Mutating a minibinder against the repressor NicR

Our target is the HTH-type transcriptional repressor NicR from Antarctobacter heliothermus: MAAGKNAADSLDAMTLPGLKEVRQSPGYLIRRAHQQATAAYVAELGSGQITGVQFVALVAVAEEGGLSGTVVADRIGYDKMTTSHVLRRLERKALIERRTSLTDRRETLIFATPAGREIVAEVNERLGAVSEKLFRGLDPVEATTLLTILSKMETLARRG

Our starting design is a minibinder of 64 residues: SKGYFSKEQLIRMVEDFIAFAKYFARLAEEAAKAGDTHSAEVNAEVAETNVGFVKFYTREALKR

A model of the two together, with the target as the first chain:
Amino acid sequence: MAAGKNAADSLDAMTLPGLKEVRQSPGYLIRRAHQQATAAYVAELGSGQITGVQFVALVAVAEEGGLSGTVVADRIGYDKMTTSHVLRRLERKALIERRTSLTDRRETLIFATPAGREIVAEVNERLGAVSEKLFRGLDPVEATTLLTILSKMETLARRG
Amino acid sequence: SKGYFSKEQLIRMVEDFIAFAKYFARLAEEAAKAGDTHSAEVNAEVAETNVGFVKFYTREALKR
């Protein structure tokens, strides 16, 4: 094998990725898929109701009332700062309310309001359309495989 | 109003999720026999998640 006249320059050029190669990386592709999922959600549900993260948090609170913010964060898989922001936005929209714990008055417990439960039901009825918009261009086997792989990745992340 | 997948395509997706649920349940059983508790729990949960997809997409198919 013969090296070029300046092997260091050749190796630098060969080792530097172009944008095309970076855009094929798993991390980039996952970020783009996430952006596409957000766009599908907005297209079906509008930007003025609640975000996908707000919906997940609202579902957790509607499913079981009396959760602390820390428990909500754990259940929805987001950090505590993000969850705190989401819950504040839901409270400003009157979709949740906070009550002081009867057993520890320093603890606040979170409950879905009737309006919050109605929003959960409304968004839930549209989730099929959101998913199908996201899956445009995929055949059924590709869509099921993608969901299964993503669920396994999430399970592995949660269980360590 | 009816979205991208037809009723027949959604039913096929349900069948695929059933097959995945069976597959991951089998992997969980094999891992348990080998004493690999972590793999058994992961595969069992993925099987359960696929059953959840069966329920969701069955409802979507019935809307068509």
């Amino acid at each position: 094998m013969a090296a070029g006249k300046n092997a260091a320059d050749s190796l630098d050029a060969m080792t530097l990725p172009g944008l095309k190669e970076v855009r094929q990386s798993p991390g980039y592709l996952i970020r783009r898929a996430h952006q596409q999922a957000t766009a599908a959600y907005v297209a079906e549900l509008g930007s003025g109701q609640i975000t996908g993260v707000q919906f997940v948090a609202l579902v957790a609170v509607a499913e079981e009332g009396g959760l602390s913010g820390t428990v909500v964060a754990d259940r929805i898989g987001y950090d505590k700062m993000t969850t705190s922001h989401v819950l504040r936005r839901l409270e400003r929209k009157a979709l949740i309310e906070r009550r002081t714990s009867l057993t520890d008055r320093r603890e606040t417990l979170i409950f879905a309001t009737p309006a919050g439960r109605e929003i959960v039901a409304e968004v839930n009825e549209r989730l099929g359309a959101v998913s199908e918009k996201l899956f445009r261009g995929l055949d059924p086997v590709e869509a099921t495989t993608l969901l299964t792989i993503l669920s396994k990745m999430e399970t592995l992340a949660r269980r360590g | 109003s009816k979205g991208y997948f037809s009723k027949e395509q959604l039913i096929r997706m349900v069948e695929d999720f059933i097959a995945f649920a069976k597959y991951f349940a089998r992997l969980a059983e094999e891992a348990a026999k080998a004493g690999d508790t972590h793999s058994a729990e992961v595969n069992a949960e993925v099987a359960e998640t696929n059953v959840g997809f069966v329920k969701f997409y069955t409802r979507e198919a019935l809307k068509r």

The site lies toward the target's C-terminal end, on helices and a connecting loop between Asn124 and Gly160. One side is acidic, with Glu125 and Glu132, and the other is basic, with Arg158 and Arg159. Between them runs a largely uncharged surface that includes Pro140, Thr144, Leu147 and Thr148. The binder meets it with two helices and an N-terminal loop.

The structures and effects you will see are all computed, and no experiment has confirmed them. We compare each mutant with the reference, meaning the best design so far, which to begin with is the starting design. Residues numbered up to 64 are the binder's, and those above 120 are the target's.

Let's begin with valine 42 to isoleucine, which leaves predicted affinity about the same. Val42, in the second helix, rests against the target's Leu156. Isoleucine keeps that contact and reaches Arg159 too, but the binder's His38 loses touch with that arginine. One contact may simply be replacing another, and we keep valine.

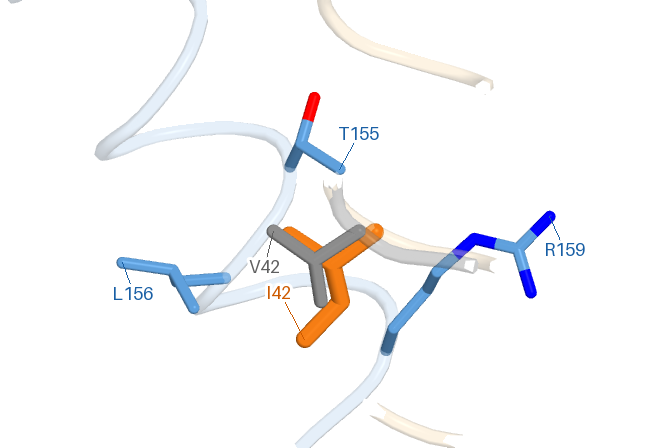
Valine 42 to isoleucine, with the old side chain in gray, the new one in orange and the target's Thr155, Leu156 and Arg159 in blue. Dashes in these pictures mark polar contacts in a single prediction; some don't hold up in repeat predictions, and the text doesn't count them.

With tyrosine 57 to phenylalanine, the design is about as likely to bind as before, by the model. At this position in the second helix, either ring lies against the target's Leu147, while elsewhere Phe20 loses its contact with Thr145. The tyrosine hydroxyl appears to add little in this setting. The reference stays as it is.

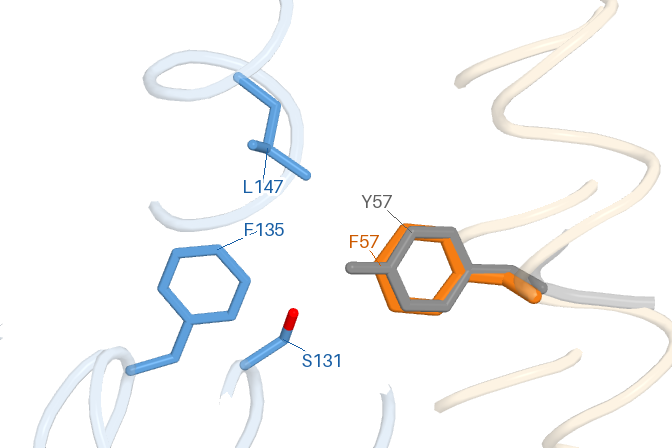
Tyrosine 57 to phenylalanine, beside the target's Ser131, Phe135 and Leu147.

Over in the first helix, phenylalanine 17 to glutamine is expected to reduce affinity. Phe17 sits against the target's Thr144 and Leu147, in the middle of the site. The model cannot place the glutamine reliably, so we have no new contacts to read. A reasonable inference is that a polar amide poorly replaces a ring covering leucine and threonine. Phe17 stays.

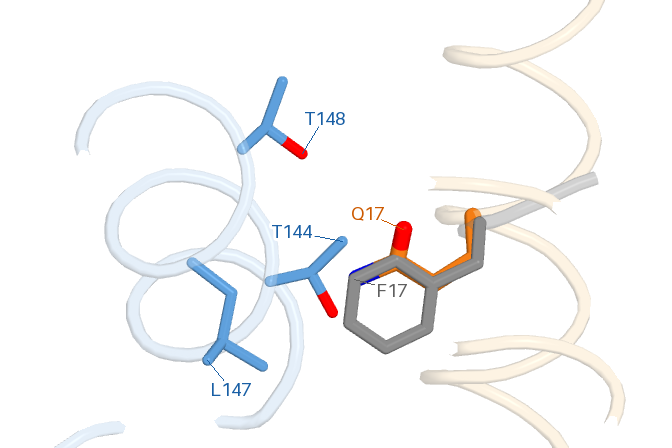
Phenylalanine 17 to glutamine, with the target's Thr144, Leu147 and Thr148.

Now take two mutations together, aspartate 16 to leucine and phenylalanine 20 to histidine. This mutant is expected to be a stronger binder. Both positions are in the first helix. Asp16 touches only the target's Thr144, whereas leucine also reaches Pro140 and Val141, nonpolar partners that suit it. Phe20 lies across Thr144, Thr145 and Thr148; histidine gives up Thr145 but adds a hydrogen bond to Thr148.

Elsewhere, Val42 picks up the target's Thr155, Tyr57 forms a hydrogen bond with Ser131, and Phe5 loses Pro140. Both mutations make chemical sense, but this comparison cannot divide the credit. We carry both forward in the new reference.

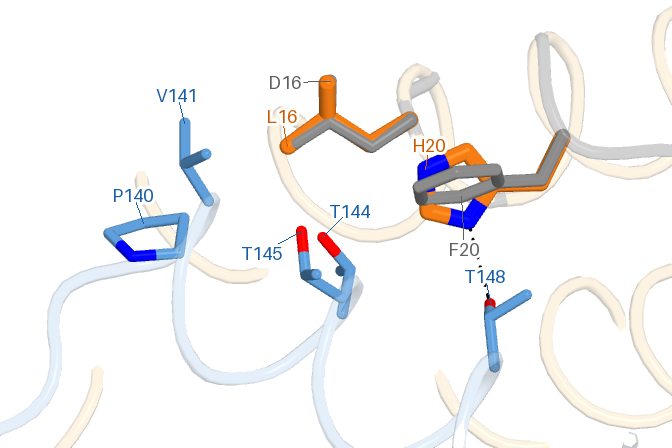
Aspartate 16 to leucine and phenylalanine 20 to histidine, facing the target's Pro140, Val141, Thr144, Thr145 and Thr148.

Valine 42 to isoleucine comes up again on this background, and it makes no appreciable difference to expected affinity. Valine now touches the target's Thr155 and Leu156, and isoleucine adds Arg159. Since that extra reach has not paid off on either background, valine seems large enough, and it remains.

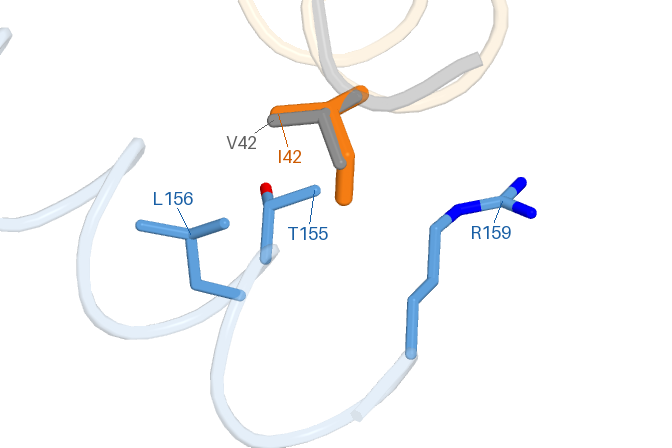
Valine 42 to isoleucine, near the target's Thr155, Leu156 and Arg159.

Next door, glutamate 41 to arginine makes the design less likely to bind, by the model. Glu41 forms a salt bridge with the target's Arg159. The new arginine still touches that residue, but now positive charge sits beside positive charge. Trading attraction for repulsion is the likely cost, so we keep glutamate.

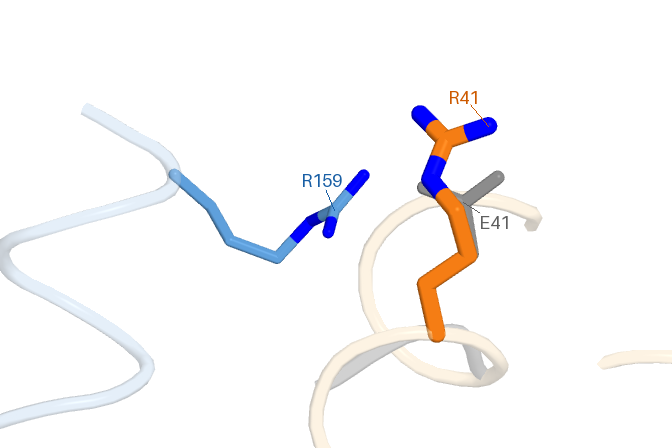
Glutamate 41 to arginine, beside the target's Arg159.

Combining leucine 16 to tyrosine with phenylalanine 53 to threonine is expected to reduce affinity sharply. In the reference, Leu16 covers the target's Pro140, Val141 and Thr144, while Phe53, on the second helix, covers Leu147 and Ser151. Neither replacement can be positioned with confidence. Tyrosine might be too bulky, or threonine too small and polar, but we cannot tell which matters. Neither is kept.

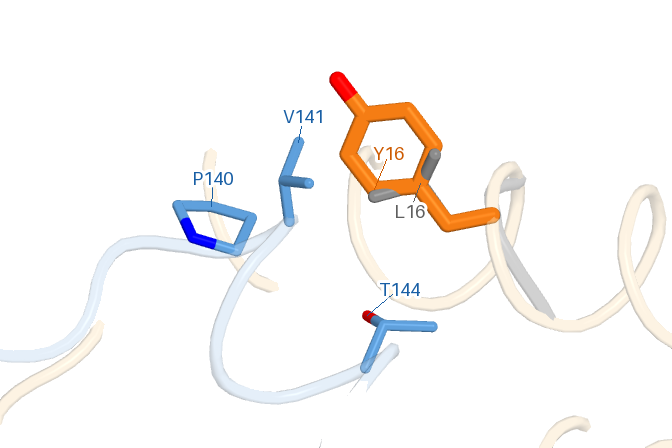
Leucine 16 to tyrosine, with the target's Pro140, Val141 and Thr144.

A weaker binder is expected from methionine 13 to serine. Met13 extends from the first helix onto the target's Pro140 and Thr144, and the much shorter serine only grazes them. The binder's Phe5 also loses contact with Phe135. This suggests that methionine fills space that serine leaves empty, and perhaps supports the nearby binder loop. We retain methionine.

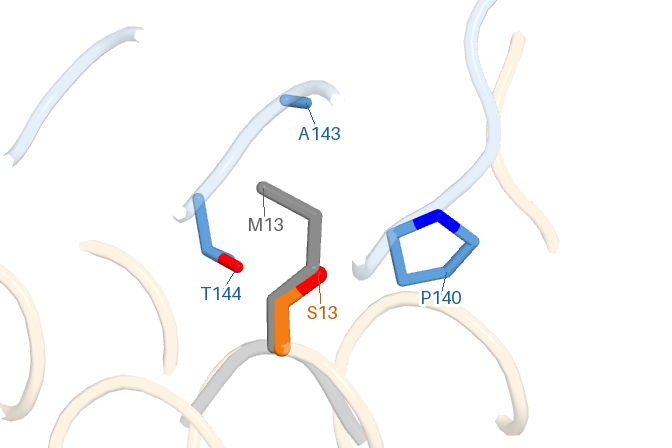
Methionine 13 to serine, opposite the target's Pro140, Ala143 and Thr144.

In that loop, phenylalanine 5 to tyrosine is expected to enhance affinity. Phe5 rests on the target's Glu132 and Phe135, and its backbone makes a hydrogen bond to Glu132. Tyrosine preserves all of this and adds hydrogen bonds to the target backbone at Phe135 and Leu138. The only chemical difference is a hydroxyl, so the gain plausibly comes from a polar tip on a ring that already fits. Tyr5 joins the reference.

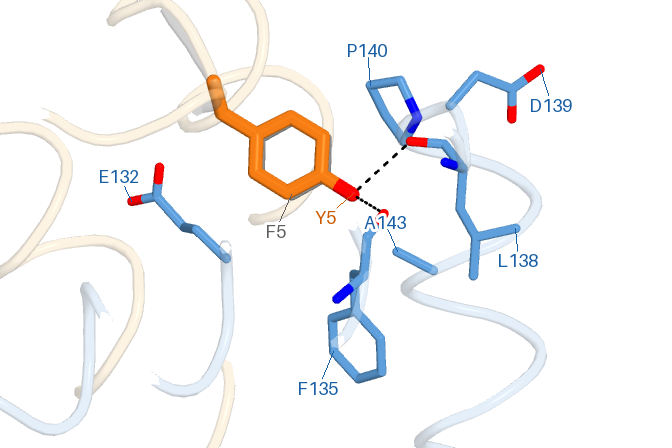
Phenylalanine 5 to tyrosine, among target residues including Glu132, Phe135 and Leu138.

The next mutant pairs glutamate 45 to tryptophan with arginine 64 to lysine, and by the model it is less likely to bind. Glu45, in the second helix, touches the target's Thr155 and forms salt bridges with Arg158 and Arg159. Tryptophan keeps only Thr155. At the binder's tail, lysine preserves the salt bridge to Glu132, and elsewhere Tyr4 gains a hydrogen bond to Lys133. The lost charge pairing is the natural suspect, although the mutations are not separated here. We drop both.

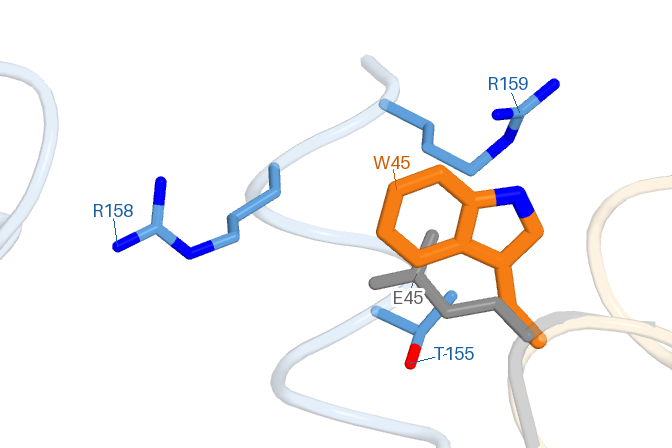
Glutamate 45 to tryptophan, alongside the target's Thr155, Arg158 and Arg159.

With methionine 13 to glutamine and phenylalanine 56 to histidine, we get what is expected to be a much weaker binder. Glutamine still reaches the target's Pro140 and Thr144, though it is more polar than methionine. Phe56, in the second helix, lies against Leu127 and Gly128, while histidine finds no lasting partner. Tyr57 also loses its hydrogen bond to Ser131, and Glu60 its contact with Gly128. Poorer nonpolar packing at either position, or both, could be responsible. The reference stands.

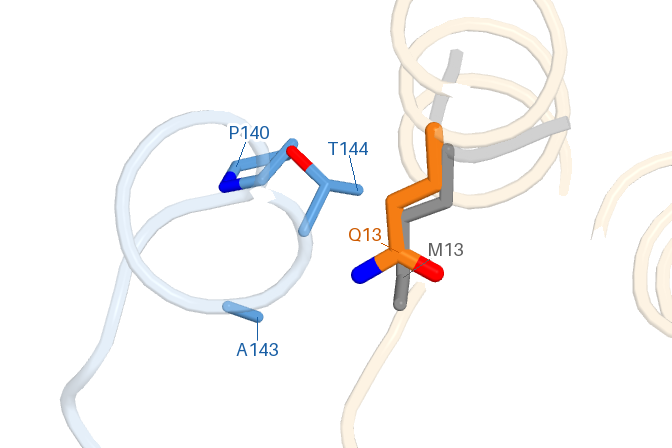
Methionine 13 to glutamine, near the target's Pro140, Ala143 and Thr144.

Lysine 63 to glutamine leaves the design roughly as likely to bind, by the model. Lys63, at the end of the second helix, forms a salt bridge with the target's Glu125, and glutamine makes no consistent contact. Phe56 also loses Leu127, Tyr57 its hydrogen bond to Ser131, and Glu60 its contact with Gly128. These losses do not explain a neutral result, except to suggest that such contacts are dispensable. Lysine stays.

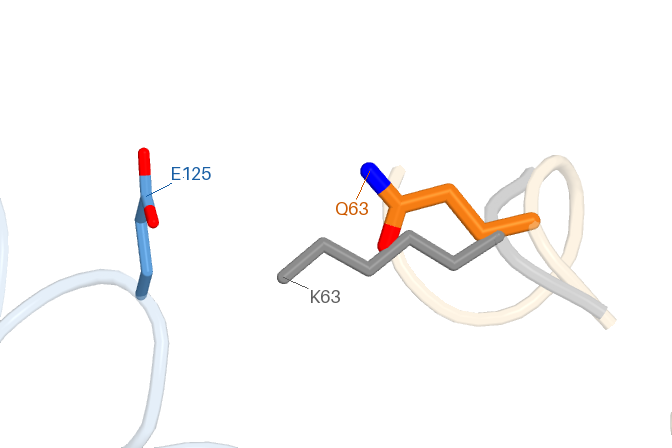
Lysine 63 to glutamine, with the target's Glu125.

For glutamate 41 to aspartate, expected affinity is essentially unchanged. The shorter acid still makes the salt bridge to the target's Arg159. Set beside the arginine mutant, this suggests that charge matters more here than exact length. We continue with glutamate.

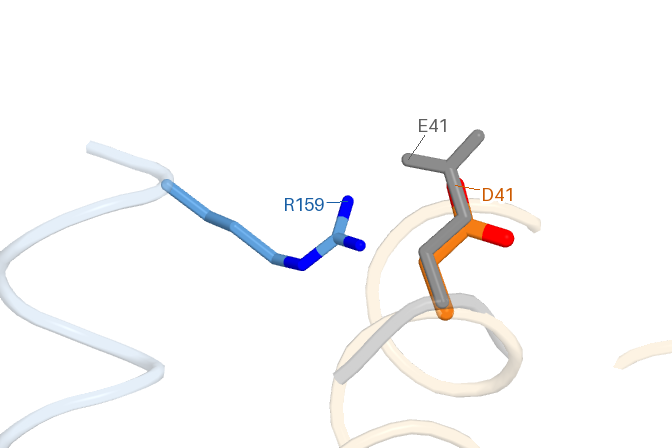
Glutamate 41 to aspartate, next to the target's Arg159.

Arginine 12 to phenylalanine, together with phenylalanine 53 to leucine, is expected to reduce affinity. In the first helix, Arg12 touches the target's Pro140, and phenylalanine adds Val141. Around it, Tyr5 gains contact with Pro140 while Leu16 loses it. Meanwhile, Leu53 only brushes Leu147 and no longer reaches Ser151. Thinner packing at the centre may be the cost, but so may the rearrangement around the proline. Neither mutation goes forward.

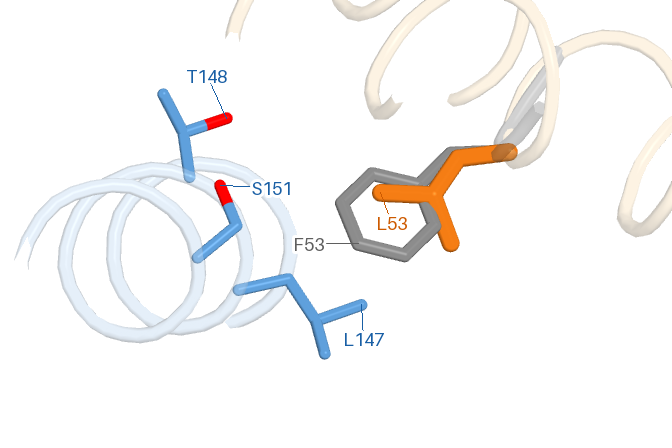
Phenylalanine 53 to leucine, facing the target's Leu147, Thr148 and Ser151.

Change histidine 20 to glutamine, and the design is less likely to bind, by the model. Glutamine keeps both the contact and the hydrogen bond with the target's Thr148, but it loses Thr144, and Phe53 loses Ser151. So the hydrogen bond alone does not seem to be enough, and the flat histidine ring probably supplies useful packing as well. His20 remains.

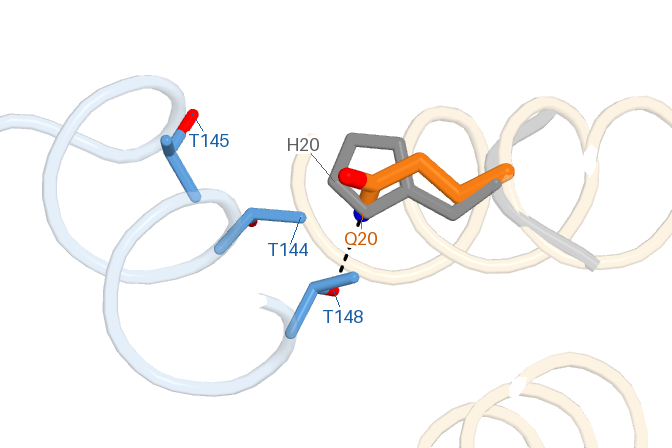
Histidine 20 to glutamine, beside the target's Thr144, Thr145 and Thr148.

Leucine 16 to valine is expected to give a weaker binder. Valine touches the target's Thr144 but falls short of Pro140 and Val141, just as the original aspartate does. Being nonpolar is apparently insufficient without the reach to cover that patch, and we keep leucine.

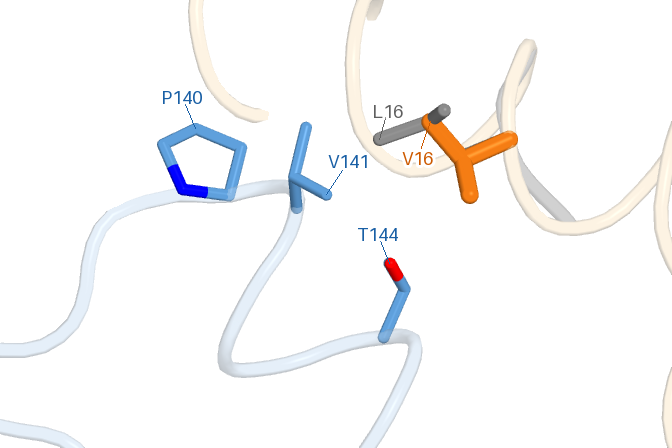
Leucine 16 to valine, opposite the target's Pro140, Val141 and Thr144.

With glutamate 45 to aspartate, affinity is expected to fall. Aspartate retains the contact with the target's Thr155 and the salt bridges to Arg158 and Arg159, so the contacts do not account for the result. The shorter side chain may make them with poorer geometry, but that is a guess. Glu45 stays.

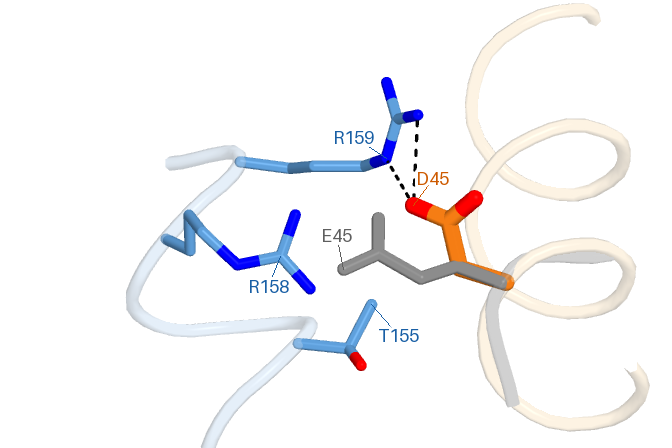
Glutamate 45 to aspartate, with the target's Thr155, Arg158 and Arg159.

Alanine 19 to lysine makes binding less likely, by the model. Neither residue has a persistent contact with the target from this position in the first helix, so the interface offers no direct explanation. An effect on the binder's own structure or charge is possible. We keep alanine.

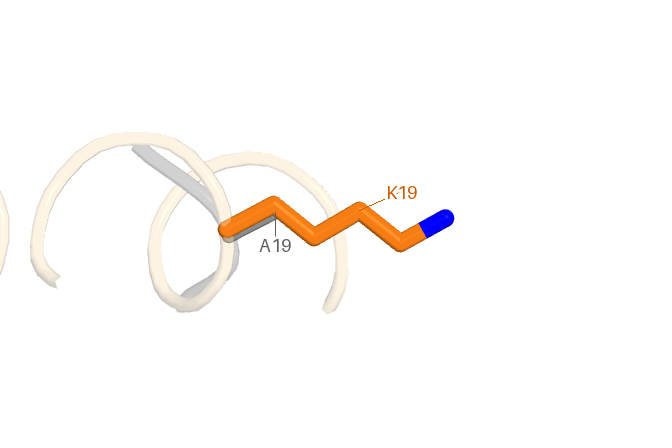
Alanine 19 to lysine, with no target residue near enough to be drawn.

Tyrosine 57 to tryptophan is expected to make a stronger binder. In the reference, Tyr57 touches the target's Leu147 and forms a hydrogen bond with Ser131. Tryptophan gives up both interactions and lies against Ser131 and Glu132 instead. Its broader ring may cover this part of the helix better, which would fit the earlier finding that removing the hydroxyl changes little. Trp57 is carried forward.

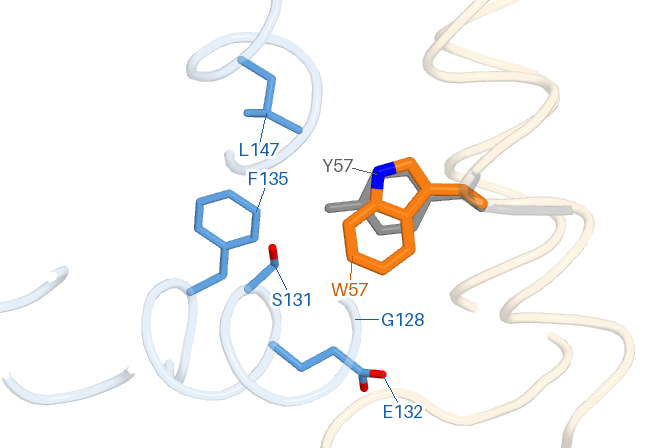
Tyrosine 57 to tryptophan, among the target's Gly128, Ser131, Glu132, Phe135 and Leu147.

That brings us to the best design overall: SKGYYSKEQLIRMVELFIAHAKYFARLAEEAAKAGDTHSAEVNAEVAETNVGFVKFWTREALKR

It carries phenylalanine 5 to tyrosine, aspartate 16 to leucine, phenylalanine 20 to histidine and tyrosine 57 to tryptophan. By the model, it is far more likely to bind than the starting design, and its interface is predicted with confidence.

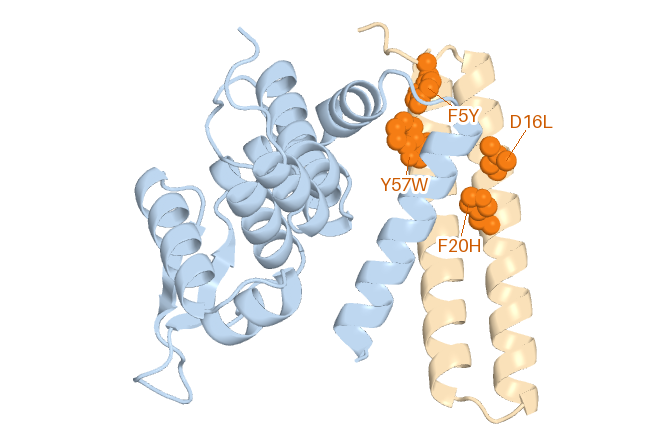
The whole final complex, with the target in pale blue, the binder in pale orange and the side chains that differ from the start as orange spheres.

So what does this target want from a binder? Across its uncharged middle, the predictions favor substantial nonpolar side chains: Met13 and Leu16 around the target's Pro140 and Thr144, and Phe17 and Phe53 against Leu147. Phe56 extends that packing to Leu127 and Gly128, although our evidence for positions 53 and 56 comes only from double mutants. The predictions also favor rings that both pack and form hydrogen bonds, with Tyr5 reaching the target backbone at Leu138 and His20 meeting Thr148, along with a broad tryptophan at 57 over Ser131 and Glu132.

Facing the target's Arg158 and Arg159, they favor acids: either glutamate or aspartate at 41, and glutamate at 45. There is some freedom at 42, where valine and isoleucine fare alike, and at 63, where the salt bridge appears optional. What the predictions advise against is a positive charge at 41, lysine at 19, glutamine in place of the rings at 17 and 20, and shorter side chains at 13, 16 and 45.